Biochemist: What is the target, and how does the starting design sit on it?

Structural biologist: The target is a SEFIR domain-containing protein from Actinophytocola, possibly just one domain of it. The design is a 90-residue minibinder. All structures and changes in binding here are computed, not measured.

Target sequence: MRVFVSYARRSGRHLRQVREFCEFLLTLHIDIRFDEFAGLERRDWSLWSIREVLAADFVLVIASTAYRARAEEVLPAGSGDGVPGEAAFLRDRLAYDRATWQRKILPVVLPGGRVDEIPLFLTPYSSTRYEVTAFTPDGAALLLAALGLVTGST

Starting binder: SKKEFKKELKKFIKVLKEVRKELGGEVDKEIKEALKEVRKFKGSEKYIKYTTRRIKDTLKDEELDEEEKKEEVKKALNFLIKIVKLLRAQ

Predicted structure:
């Protein structure tokens, strides 16, 4: 099972938390697609991330203030750039094929995170939010069950 | 490959020497265990490369104090130990 992790790379503390989360999932034999494991240069990320999102069985969207702000910044006013990043792509896929992508995209709230950091385009699916309280099988039990995993909870 | 494993192991050892130089011997236990485990399993080069990069970035991170750097290096080495053991058991 292949799982892609979509997150906003804004703060060192958040990056370290996402890294620990991905390392935890990797130790459960989940094929985690995390950019740091891939060792990519920054300029290669957009093509790589699109390919990984399309090939993944699940896409984890890591809720954060930065991620939500980026997802809501799909307004080109003042930017001059095209639509950035994975959030815009995921929103486009949900608009195009809701049934497929609604099941594939899992909003994740890490320890210390807030449910209101989930991007607005995902909030109509609040019943699919996955709160992780610790990087243990028990602390991630809801997420692991959604991934179809049987874990050795103690 | 064997050639890629040796390349990444050399880089890893170089970074570990820098850890001892900058942070002292507090991480030596984890260093010894990590080296022991990676030498047993040539298929670990991907995670050796990952861990080398993570430690290099930690040492250069000006937002972390010395104690925080020690803790992050320990976490990186403990992850490497765990994943190498896991992959070898498969």
């Amino acid at each position: 099972m292949r799982v892609f992790v979509s997150y906003a790379r804004r703060s060192g503390r958040h990056l370290r938390q996402v890294r620990e989360f991905c390392e935890f999932l990797l130790t459960l034999h989940i094929d985690i697609r995390f950019d740091e494991f891939a060792g990519l240069e920054r300029r290669d990320w957009s093509l790589w991330s699109i390919r990984e999102v399309l090939a993944a069985d699940f896409v984890l969207v890591i809720a954060s203030t930065a991620y939500r702000a980026r997802a809501e910044e799909v307004l080109p006013a003042g930017s001059g750039d095209g639509v950035p990043g994975e959030a815009a792509f995921l929103r486009d896929r949900l608009a195009y094929d809701r049934a497929t992508w609604q099941r594939k995209i899992l909003p994740v709230v890490l320890p210390g995170g807030r449910v209101d950091e989930i991007p607005l385009f995902l909030t109509p699916y609040s019943s699919t939010r996955y709160e992780v309280t610790a990087f243990t099988p028990d602390g991630a039990a809801l997420l692991l069950a959604a991934l179809g995993l049987v874990t050795g909870s103690t | 490959s064997k050639k890629e494993f040796k390349k990444e192991l050399k880089k890893f050892i170089k970074v570990l020497k820098e850890v001892r130089k900058e942070l002292g011997g507090e991480v030596d236990k984890e260093i010894k265990e990590a080296l022991k485990e990676v030498r047993k399993f040539k298929g670990s080069e991907k995670y050796i490369k990952y861990t080398t990069r993570r430690i290099k970035d930690t040492l250069k991170d000006e937002e972390l104090d010395e104690e925080e750097k020690k803790e992050e290096v320990k976490k990186a080495l403990n992850f490497l130990i765990k994943i190498v053991k896991l992959l070898r058991a498969q």

The binder leans on the target with its third and fourth helices. Its Y47, Y50, F79 and I83 cover a patch around the target's E23, L26 and F37. Nearby, its R54, D61 and K75 form salt bridges with the target's E23, R16 and E20, respectively.

Biochemist: The first candidate is Y47M/I83L/L86F. Y47 and I83 rest on the target's L26, and L86 on its T27 and H29. Will the target be bound less tightly?

Structural biologist: Yes, far less tightly, the prediction says, and no reliable pose emerges. All three stay hydrophobic, so shape may matter here.

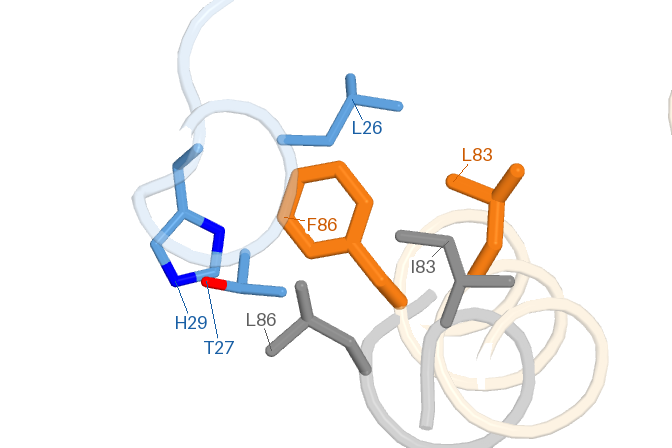
L86F and I83L by target L26, T27 and H29, with old side chains gray, new ones orange and target residues blue. Here and below, any dashes link polar atoms that lie close in one sampled model; some don't hold up in repeat predictions, and the text doesn't count them.

Biochemist: Take K46F/Y50W/R54V. K46 grazes target F37. Y50 lies against target R19, E36 and F37 and hydrogen-bonds to E23, while R54 pairs with E23 beside R19. Would binding remain the same?

Structural biologist: No, predicted binding falls steeply, and the placement becomes uncertain. Removing both polar partners of E23 could be responsible.

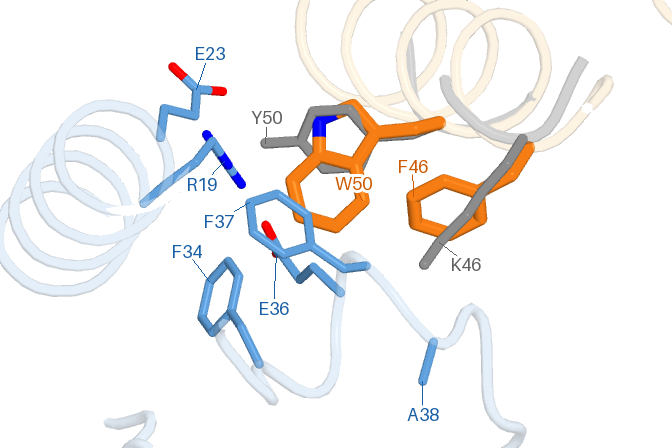
Y50W and K46F, overlaid on the earlier pose, near target R19, E23, E36 and F37.

Biochemist: R54M/K75E/F79W changes the residues bridging to target E23 and E20, and the ring covering E23 and L26. Does it make the binder less effective?

Structural biologist: Yes, far less effective in the prediction, with no trustworthy pose. Neither bridge can form, and E75 would probably repel the target's E20.

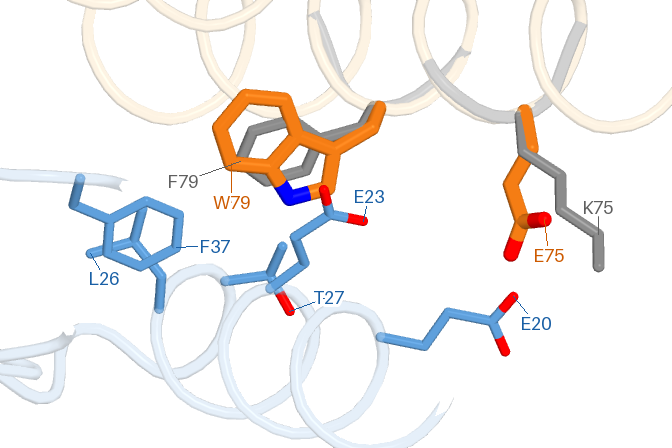
F79W and K75E, overlaid on the earlier pose, near target E20, E23 and L26.

Biochemist: Y50H/F79W swaps two rings that meet target E23. Would you expect it to destabilise the complex?

Structural biologist: Yes, it is likely much less stable. H50 keeps the hydrogen bond and the contact with target F37, but loses R19 and E36. W79 adds contact with F37 and a hydrogen bond to E23's backbone, while binder D57 nears the like-charged target E36. Lost packing and repulsion may outweigh the gains.

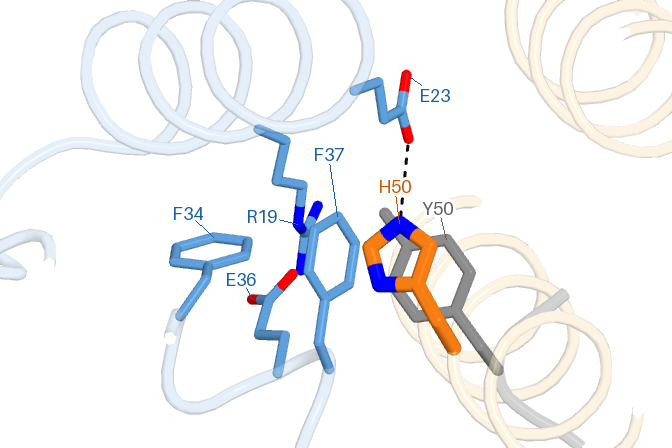
Y50H beside target R19, E23, E36 and F37.

Biochemist: Y50M/L64V/K82R replaces that tyrosine, a loop leucine brushing target R16, and a lysine resting on target T27. Is the hold any looser?

Structural biologist: Much looser, as modelled, and the binder finds no definite position. Methionine has neither tyrosine's ring nor its hydroxyl, which may contribute.

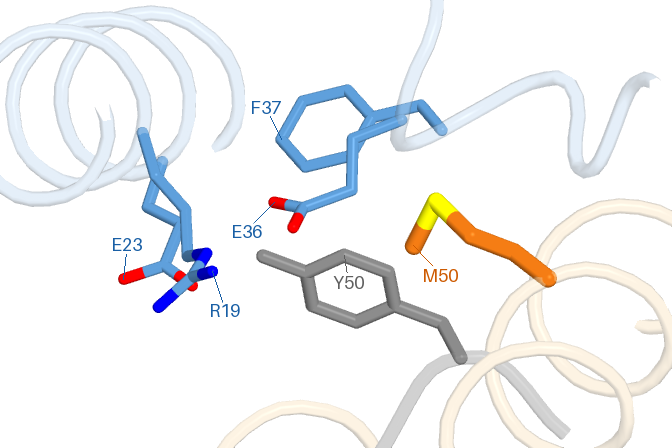
Y50M near target R19, E23, E36 and F37.

Biochemist: F79 and I83 both touch target L26. If F79M/I83V were the only difference, would binding hold steady?

Structural biologist: No, it is predicted to drop sharply, without a dependable pose. Both replacements are smaller and may leave L26 poorly covered.

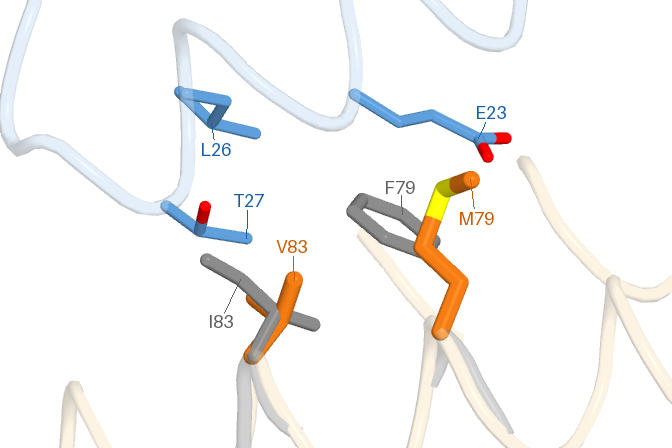
F79M and I83V, overlaid on the earlier pose, near target E23, L26 and T27.

Biochemist: R54 and D61 pair with target E23 and R16. Does R54L/D61G render the binder less effective?

Structural biologist: Yes, the computed loss is large, and the pose is unresolved. Any relief from R54's repulsion with target R19 apparently cannot repay losing both salt bridges.

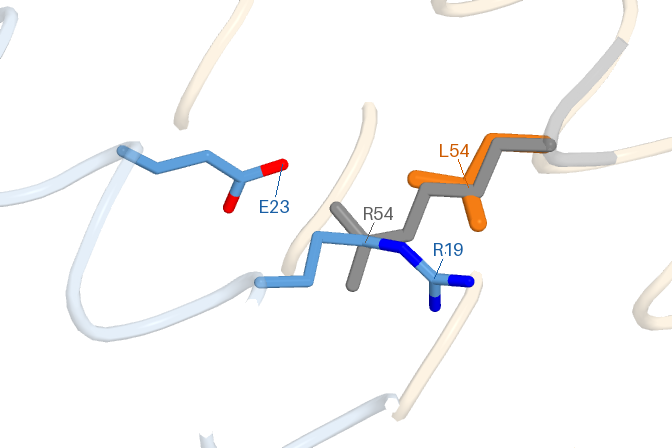
R54L near target R19 and E23.

Biochemist: In K49R/T51V/E72Q, only E72 has steady target contacts, lying on R16 and close to E20. Would the complex be destabilised?

Structural biologist: No, it is likely stabilised, and this becomes the running best. Q72 hydrogen-bonds to target E20, binder R54 now packs against E23, and binder L64 against R16. R49 and V51 make no lasting contact. Trading acid–acid repulsion for a hydrogen bond is a plausible cause, though the edits came together.

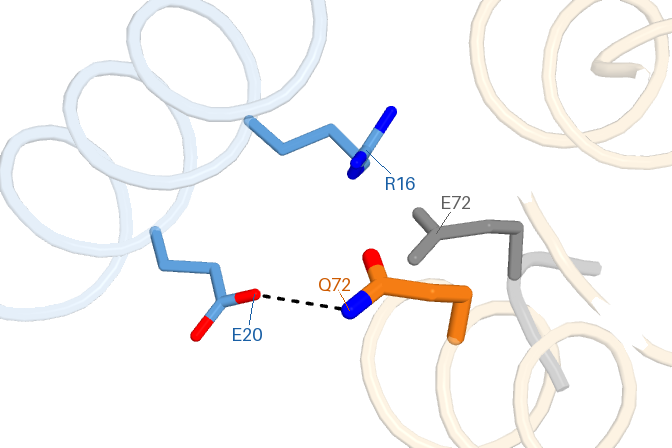
E72Q beside target R16 and E20.

Biochemist: On that design, Y50 meets target E23, E36 and F37; F79 covers E23, L26, T27 and F37; and I83 touches L26. Is binding weaker after Y50F/F79M/I83V?

Structural biologist: Yes, far weaker by prediction, with no convincing pose. Phenylalanine cannot hydrogen-bond to E23, but the other two edits already fared badly together, so the hydroxyl's share is unknown.

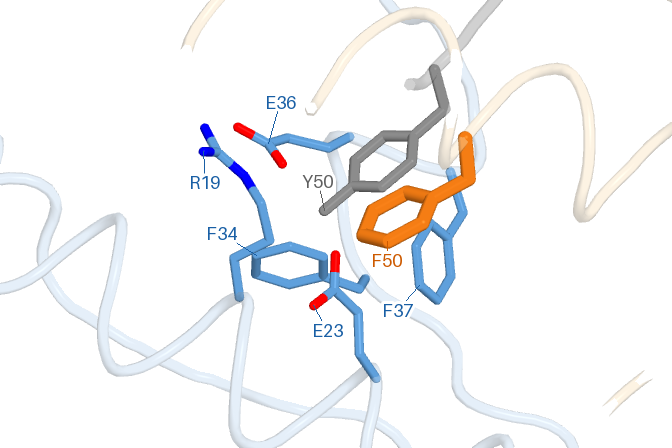
Y50F near target E23, E36 and F37.

Biochemist: Q72 bonds to target E20, and K82 lies on target T27. Would Q72H/K82E leave binding unchanged?

Structural biologist: No, predicted binding decreases greatly. E82 still touches T27, while H72 rests on target R16 and gives up the bond to E20. That loss may matter, as may the charge reversal.

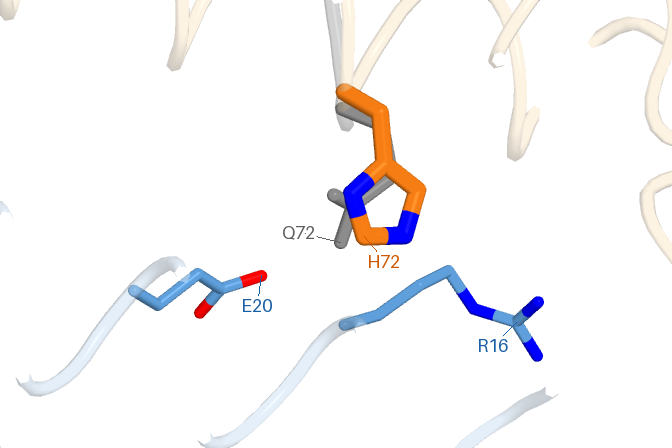
Q72H beside target R16 and E20.

Biochemist: K6E/E26D alters the binder's first and second helices, at positions without steady target contact. Is the binder less effective?

Structural biologist: No, it is predicted to be about equally effective, so the running best stands. Neither new residue engages the target, which probably explains it.

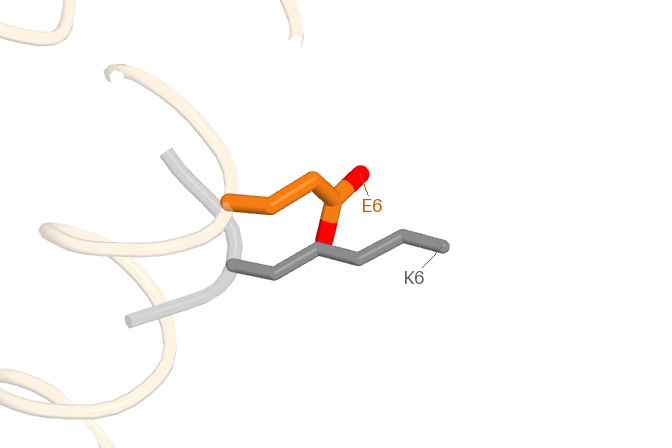
K6E, with no target residue close enough to draw.

Biochemist: Y50N/Q90S changes the tyrosine bonded to target E23 and the last residue, which skims target H29. Would you expect destabilisation?

Structural biologist: Yes, severe destabilisation is expected, with no clear docking position. Asparagine can donate hydrogen bonds, but is probably too short to replace tyrosine.

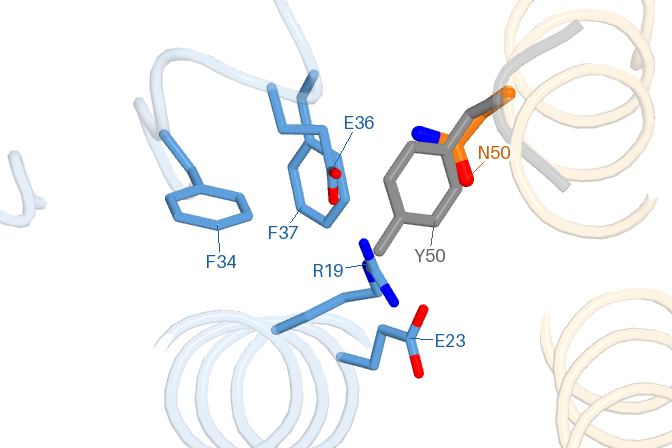
Y50N near target E23, E36 and F37.

Biochemist: Y47, F79 and K82 line the patch around target L26 and T27. Will Y47E/F79V/K82E loosen binding?

Structural biologist: Yes, greatly, according to the prediction, which yields no secure pose. Two rings disappear, and added acids likely suit neither the greasy L26 nor the target's nearby glutamates.

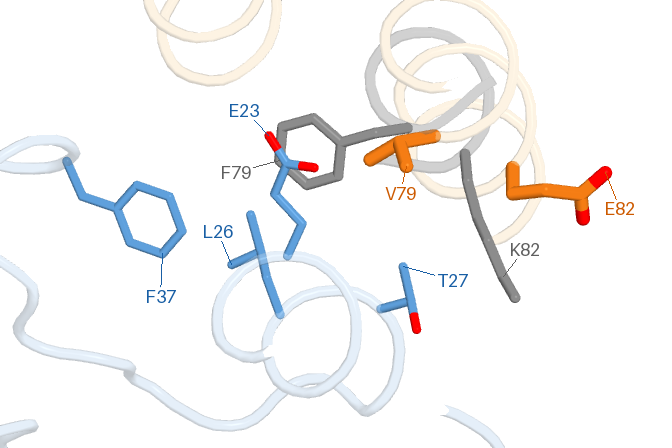
F79V and K82E near target E23, L26, T27 and F37.

Biochemist: Binder D65 has no steady target contact, while L86 touches target T27 and H29. With D65N/L86I, would binding stay the same?

Structural biologist: No, it is predicted to increase, making this the running best. I86 touches the same residues and N65 has no steady partner, so the contacts don't explain the gain.

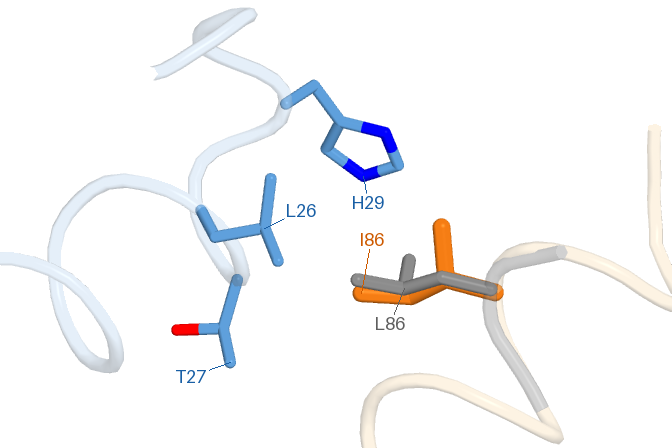
L86I beside target L26, T27 and H29.

Biochemist: Binder I13, E22 and T58 have no regular contact with the target. Does I13V/E22Q/T58A reduce effectiveness?

Structural biologist: No, it is modelled as roughly equal, and isn't kept. The replacements also stay out of contact.

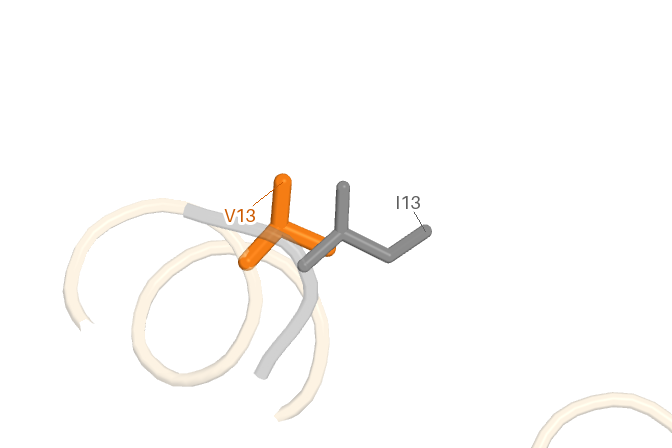
I13V, with no target residue within drawing range.

Biochemist: I48 and E66 belong to the binding helices but lack steady target contacts. Would I48V/E66I destabilise the complex?

Structural biologist: No, stability likely stays about the same, as neither new side chain engages the target. The running best is unchanged.

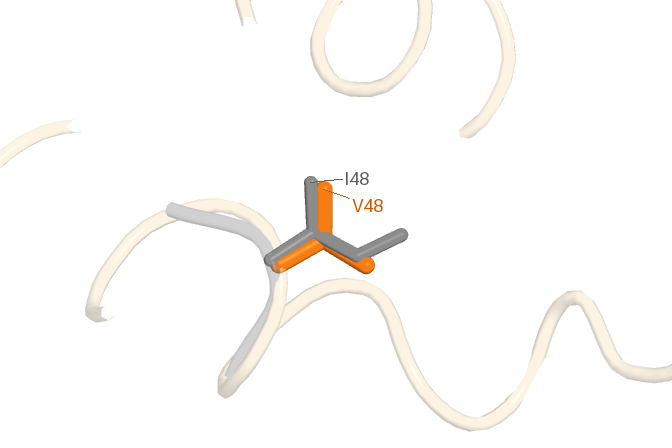
I48V, with no target residue nearby to show.

Biochemist: Binder E63 now forms a salt bridge with target R16, and Q72 bonds to target E20. Is the target held less tightly after E63I/Q72N?

Structural biologist: Yes, much less tightly in the prediction. I63 loses the bridge, and N72 only grazes R16 and E20. Asparagine, one carbon shorter, seems unable to reach well, though either loss could dominate.

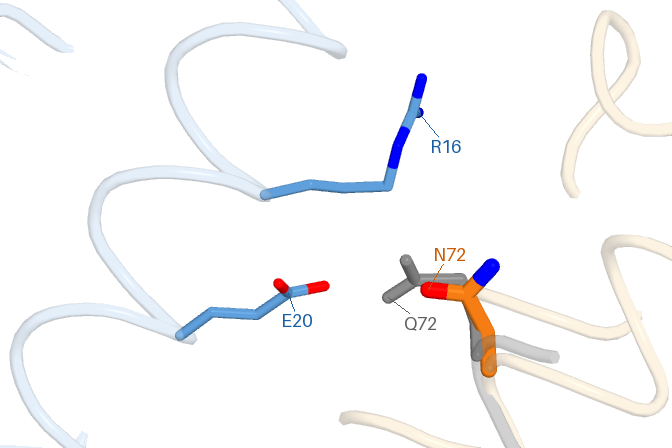
Q72N near target R16 and E20.

Biochemist: Binder V27 and N78 have no lasting target contacts. Would V27L/N78L leave binding as it is?

Structural biologist: Yes, predicted binding is about the same, and neither leucine gains a contact. The edits are not carried forward.

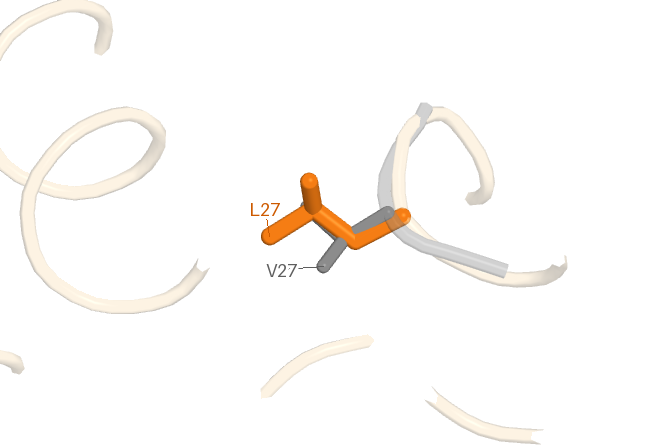
V27L, with no target residue close enough to show.

Biochemist: Which design comes out best overall?

Structural biologist: The one carrying K49R/T51V/D65N/E72Q/L86I. It is predicted to bind far better than the start, with a confidently modelled interface.

Final binder: SKKEFKKELKKFIKVLKEVRKELGGEVDKEIKEALKEVRKFKGSEKYIRYVTRRIKDTLKDEELNEEEKKEQVKKALNFLIKIVKILRAQ

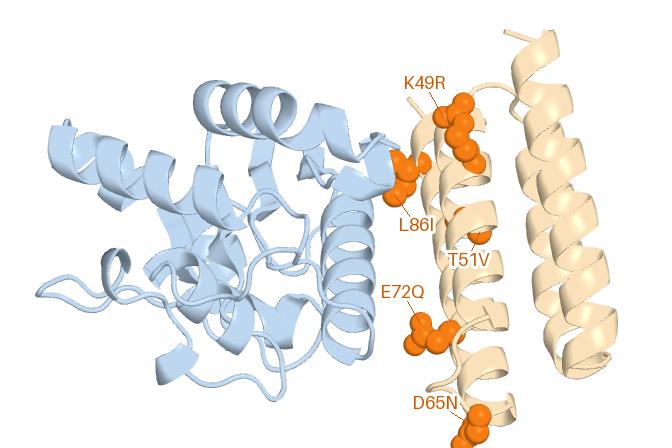
The final complex, with the target pale blue, the binder pale orange and side chains that differ from the start as orange spheres.

Biochemist: So what does this target want from a binder?

Structural biologist: The predictions favor a closely fitted hydrophobic centre with matched charges beside it, though no edit was tested alone. In the centre, they favor binder Y47, F79 and I83 over target L26, and Y50 against target F37, with a hydrogen bond to E23. Every candidate changing Y50 or F79 fared far worse. At the edge, binder K82 rests on target T27, and I86 on T27 and H29.

The target's acids suit positive or hydrogen-bonding partners: R54 for E23, and K75 with the neutral Q72 for E20. Its arginines suit acids: D61 and E63 for R16, and D57 for R19.

The predictions argue against resizing the central rings, removing salt bridges, shortening Q72 or placing acids beside target E20. Edits confined to positions without target contact made little predicted difference.